Q: The target is a tryptophan synthase beta chain-like PALP domain-containing protein from Bacteroidales.

Target sequence: MPDVYMQAVGGGTGPIALDKGFREMQEHMQEIGLSASEIKLPRLILAQQDLCDPMVQAWEKAKANGFPSNFENDYPVIPNPPTSVFILSAGNPGMYPVVARIVKKSDGDFLRIKEAELTDFARIVYKEKNIRIGPAATVCFAGFYQALKENKIRDGETVVINIGESGKRYPDFTGKL

Starting minibinder: MIKIIFIFVNEDGEEEVEEKEVPPDQAIVEIAKAYAKARSKSDSDVEVTAKVDLENNEITVTITVLG

Computed backbone of the complex, before any changes:
């Protein structure tokens, strides 16, 4: 089991499926005689790009207020998010209540990355390898770097960076931004 | 400078190791390039795992083709 599991989040279906998988694994381990204290699940750290970050906004507000009761029900809606990362363009984060509970339970976090920096990042990789990486991948890698800068990764920890992309090549999502 | 140790694991479990030393702000670019390299060789899912050694300014990145 990794110490940290990182993923880009838009609508929230990925983190929910991930949590279900962890719970099923934890239940199986308990059935074979492992105690709950012997089954350490990873901290879930989720990334959103700053041009569509309603879950991060909600989480930061909740964190600043000490995570009051029902904090997960207090989230903004961004009706026309100006993000060019369309696969992650969920301006109404209706799954946030479920996702936020999962993240909180895991002792995890949300973080924001700068979308403007993704374009330069994707171009550098394409220029050097003539291979495009997808927009979710760019958010995940930027999220990992941001997590290091914000001291969210501890010394000696193992991080799984969940890209969630198939082996297909992706079109250039950057446009002329 | 940060040292990155890349471990590429193919579908047969065979390992190839590369090392790079880069400024910290270039680390994610190098990790993404390594991911793109592994991606270009297979349609299979690719797992990226990073072990972070802050005391030695070192990251070990394992890129595994899952089959």

All structures and outcomes here are computed predictions, not measurements.

What does Ala32Lys/Leu54Val do to the binder? Its helix residue Ala32 rests against target Phe121 and Phe141, and loop residue Leu54 against target Asp155.

A: The mutant ranks far worse. Lys32 adds a hydrogen bond to target Phe121's backbone, and Val54 keeps leucine's contacts. A long, charged side chain probably fits poorly among aromatic rings, though Val54 may share the blame.

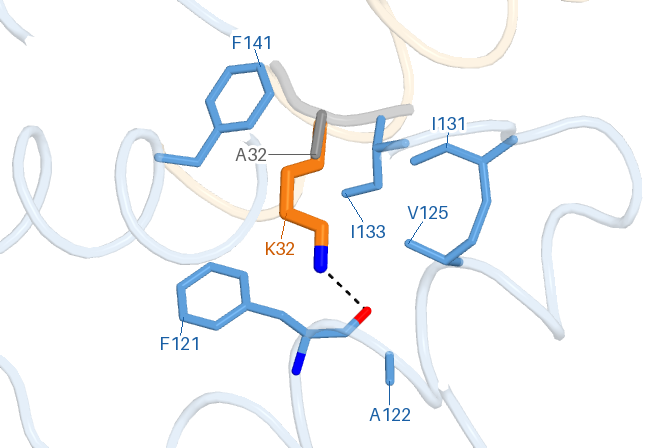
Ala32Lys near target Phe121 and Phe141, with the old side chain gray, the new one orange and target residues blue. Each close-up shows one of several predicted models, with close polar atoms joined by dashes; the text goes by what most predictions agree on, which may be fewer bonds.

Q: And Ile28Leu/Ala50Asp? Helix residue Ile28 touches target Phe121 and Tyr145; strand residue Ala50 touches target Phe144 and pairs backbones with target Val159.

A: The predicted effect is strongly negative, and the binder cannot be placed reliably. Burying aspartate against phenylalanine seems a likelier cause than the conservative leucine.

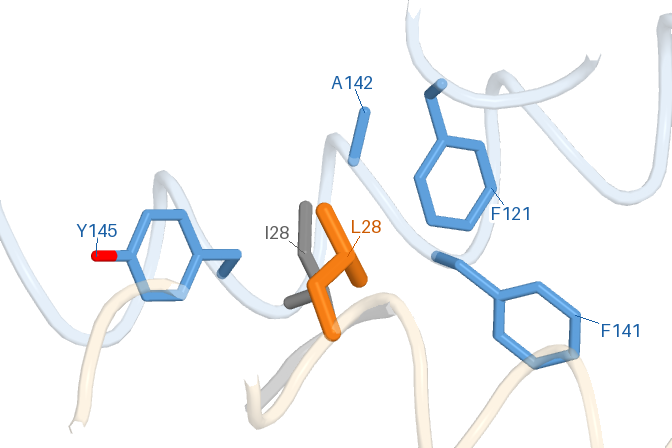
Ile28Leu beside target Phe121 and Tyr145.

Q: What about Tyr35Ile/Ser42Tyr/Val52Asn? Helix residue Tyr35 meets target Ile133, Phe141 and Ile163. Ser42 has no steady partner, while strand residue Val52 sits among target Phe144, Leu148 and Ile153.

A: It ranks far worse, again without a dependable binding position. Losing the ring at 35 and making 52 polar could each disrupt a hydrophobic patch.

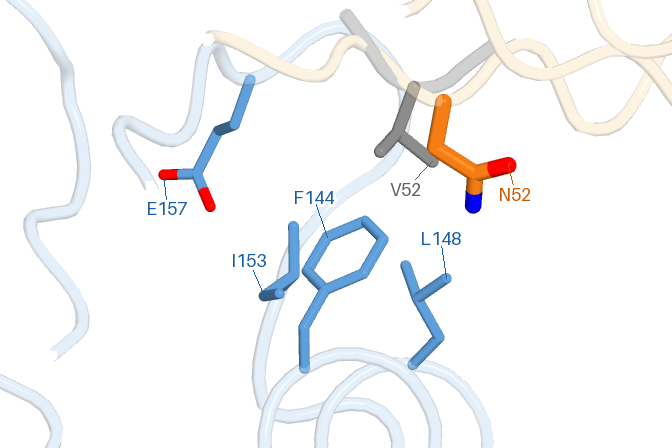
Val52Asn among target Phe144, Leu148 and Ile153.

Q: Next is Val29Tyr/Asp43His/Thr49Leu. Helix residue Val29 contacts target Phe121 and Ile124, loop residue Asp43 grazes target Gly167, and strand residue Thr49 brushes target residues 158–160.

A: The ranking is essentially unchanged. Tyr29 keeps valine's partners, His43 has none, and Leu49 leans on target Val160. These positions appear to have room to spare.

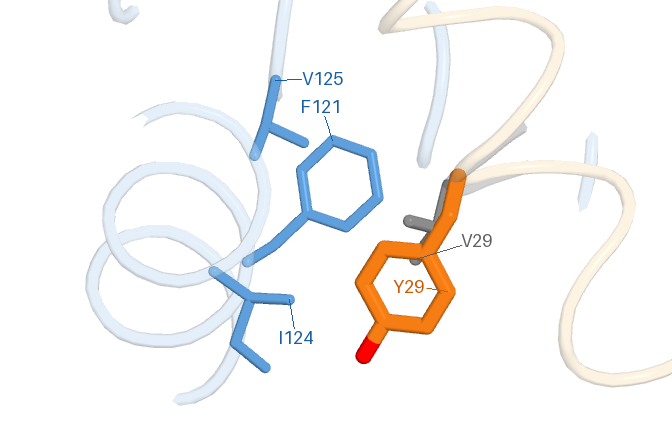
Val29Tyr beside target Phe121, Ile124 and Val125.

Q: How does Tyr35Asn/Asp45Val/Leu54Trp fare? Tyr35 covers its hydrophobic patch, loop residue Asp45 skims target Glu165, and Leu54 adjoins target Asp155.

A: It ranks worse. Trp54 reaches target Leu148 and Ile153, but Val45 makes no steady contact, Asn35 keeps only target Phe141, and binder Val52 loses target Phe144. The lost packing probably outweighs tryptophan's gains.

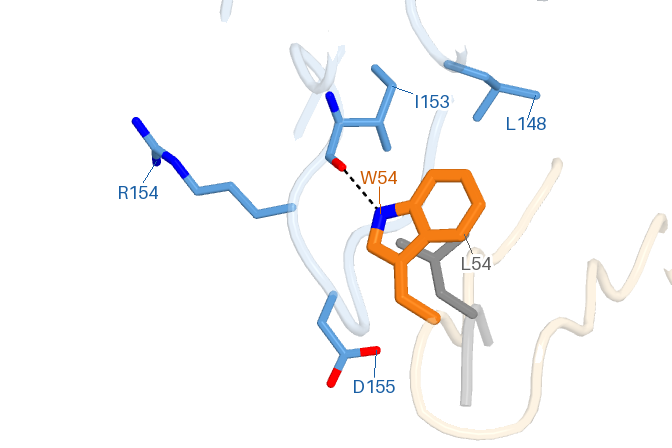
Leu54Trp near target Leu148, Ile153 and Asp155.

Q: And Thr49Val/Glu55Arg? Thr49 lightly touches the target strand. Loop residue Glu55 has a backbone hydrogen bond to target Asp155, with their negative charges close together.

A: The predicted effect is positive, and this becomes the working design. Arg55 keeps the hydrogen bond and forms a salt bridge with that aspartate, while Val49 stays peripheral. Charge pairing may contribute, as may valine's preference for strands; neither mutation is isolated.

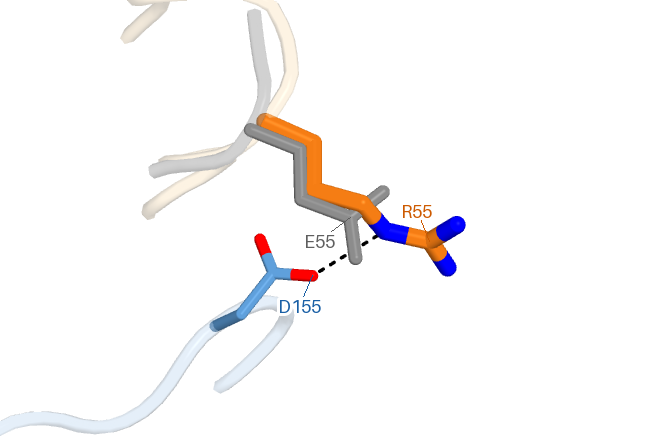
Glu55Arg beside target Asp155.

Q: From there, what does Lys33Leu/Ser40Leu/Val49Tyr do? In the helix, Lys33 lies along target Val125 and Lys129 and salt-bridges target Glu128, while Ser40 touches target Ile131. Val49 grazes target Val159 and Val160.

A: This ranks far worse. Tyr49 gains a hydrogen bond to target Thr158, but Leu33 loses the salt bridge and Leu40 leaves target Ile131. The leucines may seat the helix poorly, though the cause is uncertain.

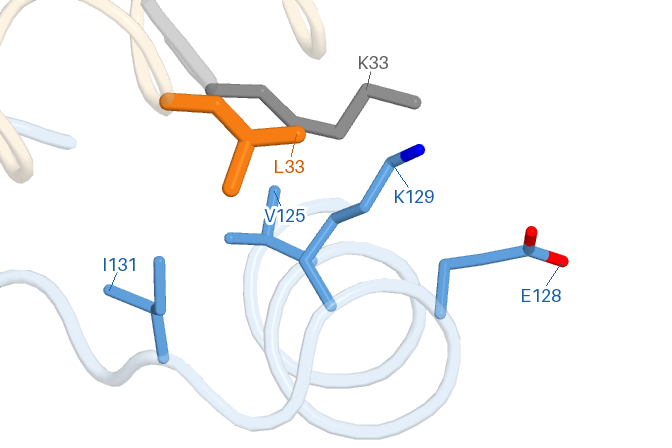
Lys33Leu near target Val125, Glu128 and Lys129.

Q: What about Tyr35Asn/Lys37Ile/Asp43Glu? Tyr35 spans its patch, helix residue Lys37 just reaches target Ile131, and Asp43 has no steady partner.

A: The predicted effect is negative. Ile37 settles against target Ile131 and Glu43 stays free, but Asn35 again loses target Ile133 and Ile163. That recurring loss suggests the tyrosine matters.

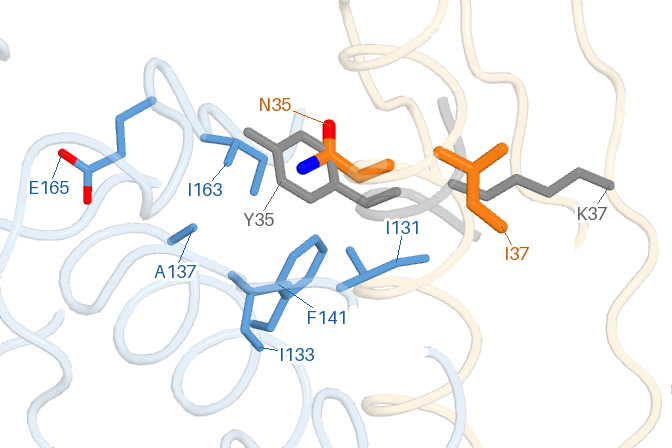
Tyr35Asn/Lys37Ile near target Ile131, Ile133, Phe141 and Ile163.

Q: And Tyr35Glu/Arg39Met? Along the helix from Tyr35 and its hydrophobic partners, Arg39 touches target Ser166.

A: The mutant ranks far worse. Met39 keeps its contact, but Glu35 retains only target Ile163. A carboxylate is probably a poor substitute for a ring on this greasy surface.

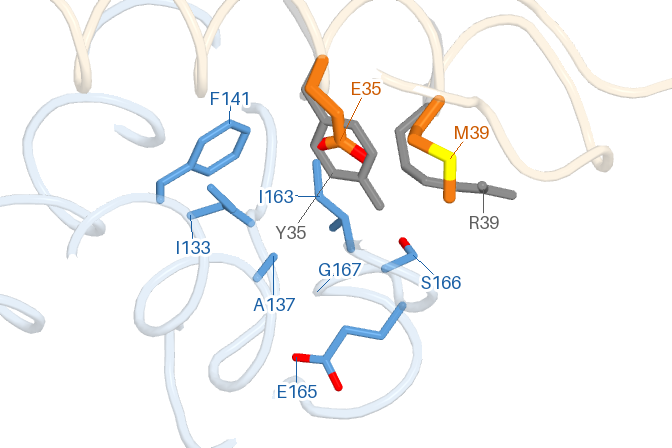
Tyr35Glu/Arg39Met near target Phe141, Ile163 and Ser166.

Q: How about Ser40Ala/Lys51Pro? Ser40 contacts target Ile131, and strand residue Lys51 lies against target Thr158.

A: The predicted effect is strongly negative. Ala40 loses its contact, and Pro51 only skims target Glu157 and Thr158. Proline lacks a backbone NH and likely distorts the strand that pairs with the target.

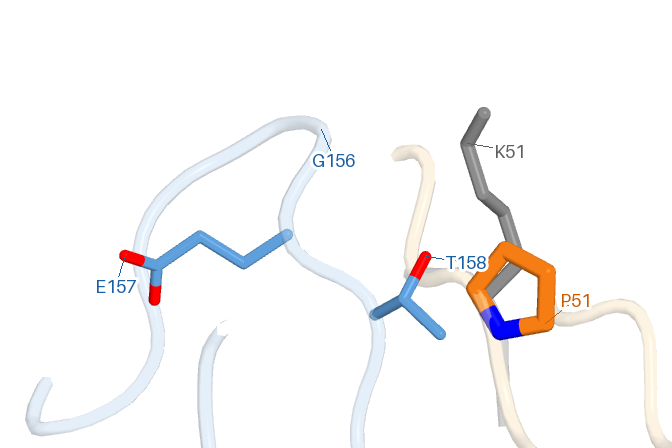
Lys51Pro beside target Glu157 and Thr158.

Q: What does Asp43Ile/Asp45Trp do? Neither loop aspartate steadily touches the target in the working design.

A: It ranks about the same. Neither replacement finds a partner, so this loop probably contributes little to the interface.

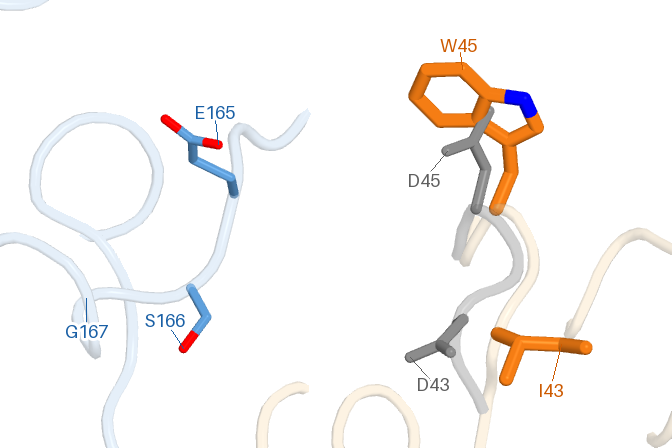
Asp43Ile/Asp45Trp with target Glu165, Ser166 and Gly167.

Q: And Ala32Val/Lys33Gln? Ala32 sits against target Phe121 and Phe141, and Lys33 bridges to target Glu128.

A: The predicted effect is neutral. Val32 contacts target Val125, Ile133 and Phe141, while Gln33 makes only glancing contact. Position 32 apparently accepts a slightly larger hydrophobic residue, and the salt bridge from 33 looks dispensable.

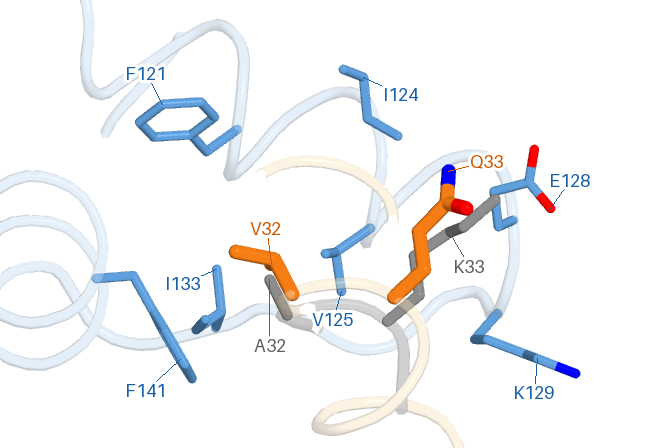
Ala32Val/Lys33Gln near target Val125, Glu128, Ile133 and Phe141.

Q: What about Lys33Arg/Asp53Pro? Lys33 touches target Val125, Glu128 and Lys129, and strand residue Asp53 sits near the like-charged target Asp155.

A: It ranks worse. Arg33 keeps only target Val125. Pro53 removes the repulsion, but neighbouring binder Val52 loses target Phe144, so proline may be bending the strand.

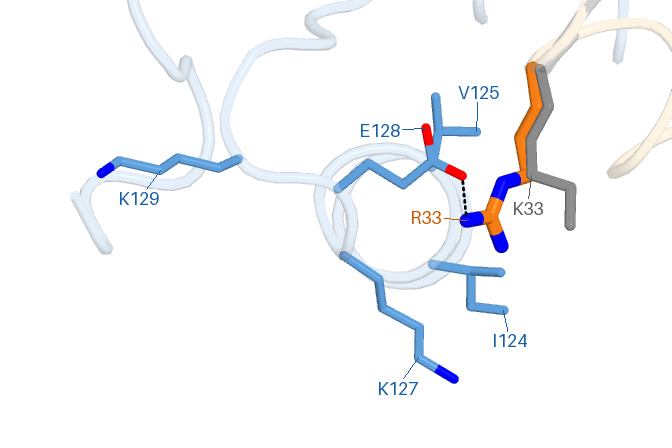
Lys33Arg near target Val125, Glu128 and Lys129.

Q: Next is Val29Ala/Ala50Gly/Asp53Lys. Val29 touches target Phe121, Ala50 touches target Phe144, and Asp53 is near target Asp155.

A: The mutant ranks far worse. Ala29 shifts to target Ile124, and Lys53 forms no salt bridge. Gly50 keeps its backbone pairing but loses target Phe144. Trimming hydrophobic side chains and loosening the strand are plausible causes.

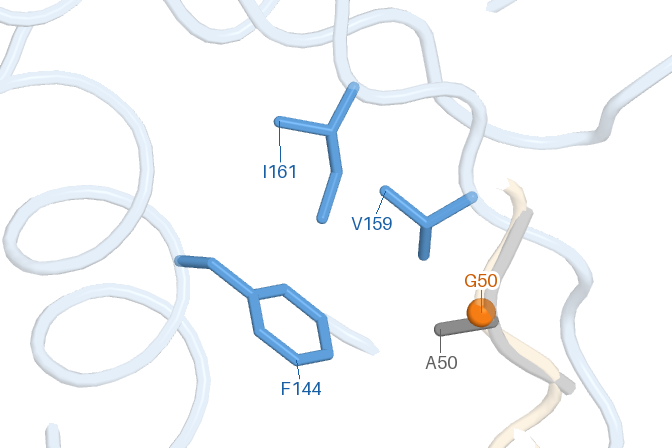
Ala50Gly near target Phe144, Val159 and Ile161.

Q: And Gln26Lys/Lys33Ala/Arg55Lys? Helix residue Gln26 has no steady partner, while Lys33 and Arg55 form salt bridges with target Glu128 and Asp155, respectively.

A: The predicted effect is strongly positive, making this the working design. Lys26 takes over the bridge to target Glu128, Ala33 nestles against target Lys129, and binder Glu30 now pairs with that lysine. Lys55 keeps its backbone hydrogen bond but has no salt bridge. A small residue at 33 may let the helix charges pair more favorably, though no single mutation can be credited.

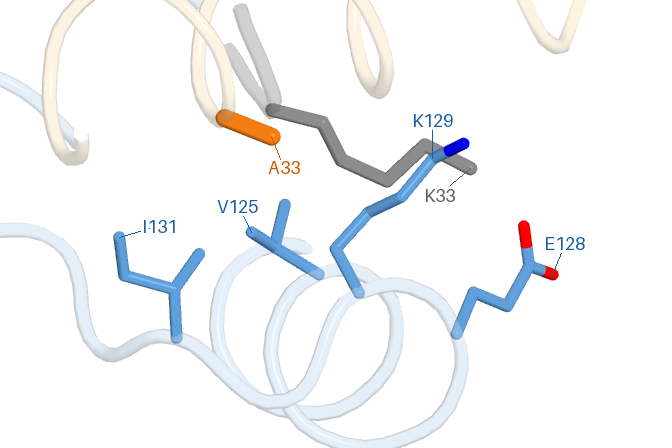
Lys33Ala near target Val125, Glu128 and Lys129.

Q: What does Ile2Met/Glu30Asp/Lys55Glu do to it? Strand residue Ile2 has no steady partner, Glu30 pairs with target Lys129, and Lys55 adjoins target Asp155.

A: The ranking hardly moves. Met2 stays free, and Asp30 preserves the salt bridge. Glu55 restores the repulsion but keeps the backbone hydrogen bond, suggesting that charge matters little here.

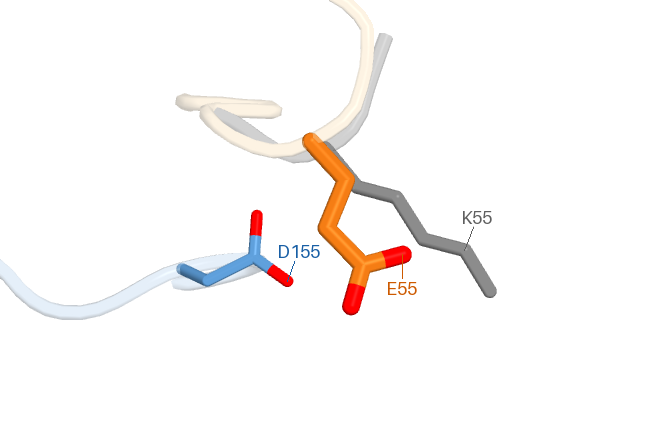
Lys55Glu beside target Asp155.

Q: Which design is best overall?

A: The one carrying Gln26Lys/Lys33Ala/Thr49Val/Glu55Lys. It ranks far better than the start, with a confidently predicted interface.

Final sequence: MIKIIFIFVNEDGEEEVEEKEVPPDKAIVEIAAAYAKARSKSDSDVEVVAKVDLKNNEITVTITVLG

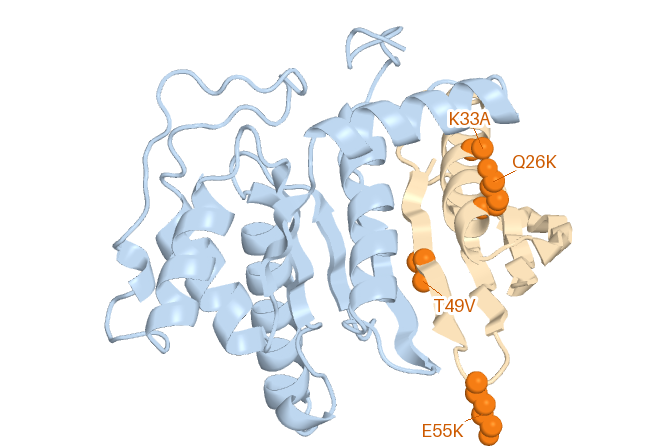
The final complex, with the target pale blue, the binder pale orange and side chains differing from the start as orange spheres.

Q: What does this target want from a binder?

A: The predictions favor a helix and a strand covering the hydrophobic surface around target Phe121, Phe141 and Phe144. On the binder's helix, that means nonpolar residues at 28, 29 and 31, small ones at 32 and 36, and tyrosine at 35. On its strand, Val48, Ala50 and Val52 supply compact hydrophobic side chains while their backbones pair with the target's.

At the rim, the favored arrangement has binder Lys26 facing target Glu128, an acidic residue at 30 facing target Lys129, and alanine at 33. Binder positions 43, 45 and 55 appear tolerant.

Judging from combined mutations, the things to avoid are charged or polar residues at 32, 35, 50 and 52, and proline or glycine in the pairing strand.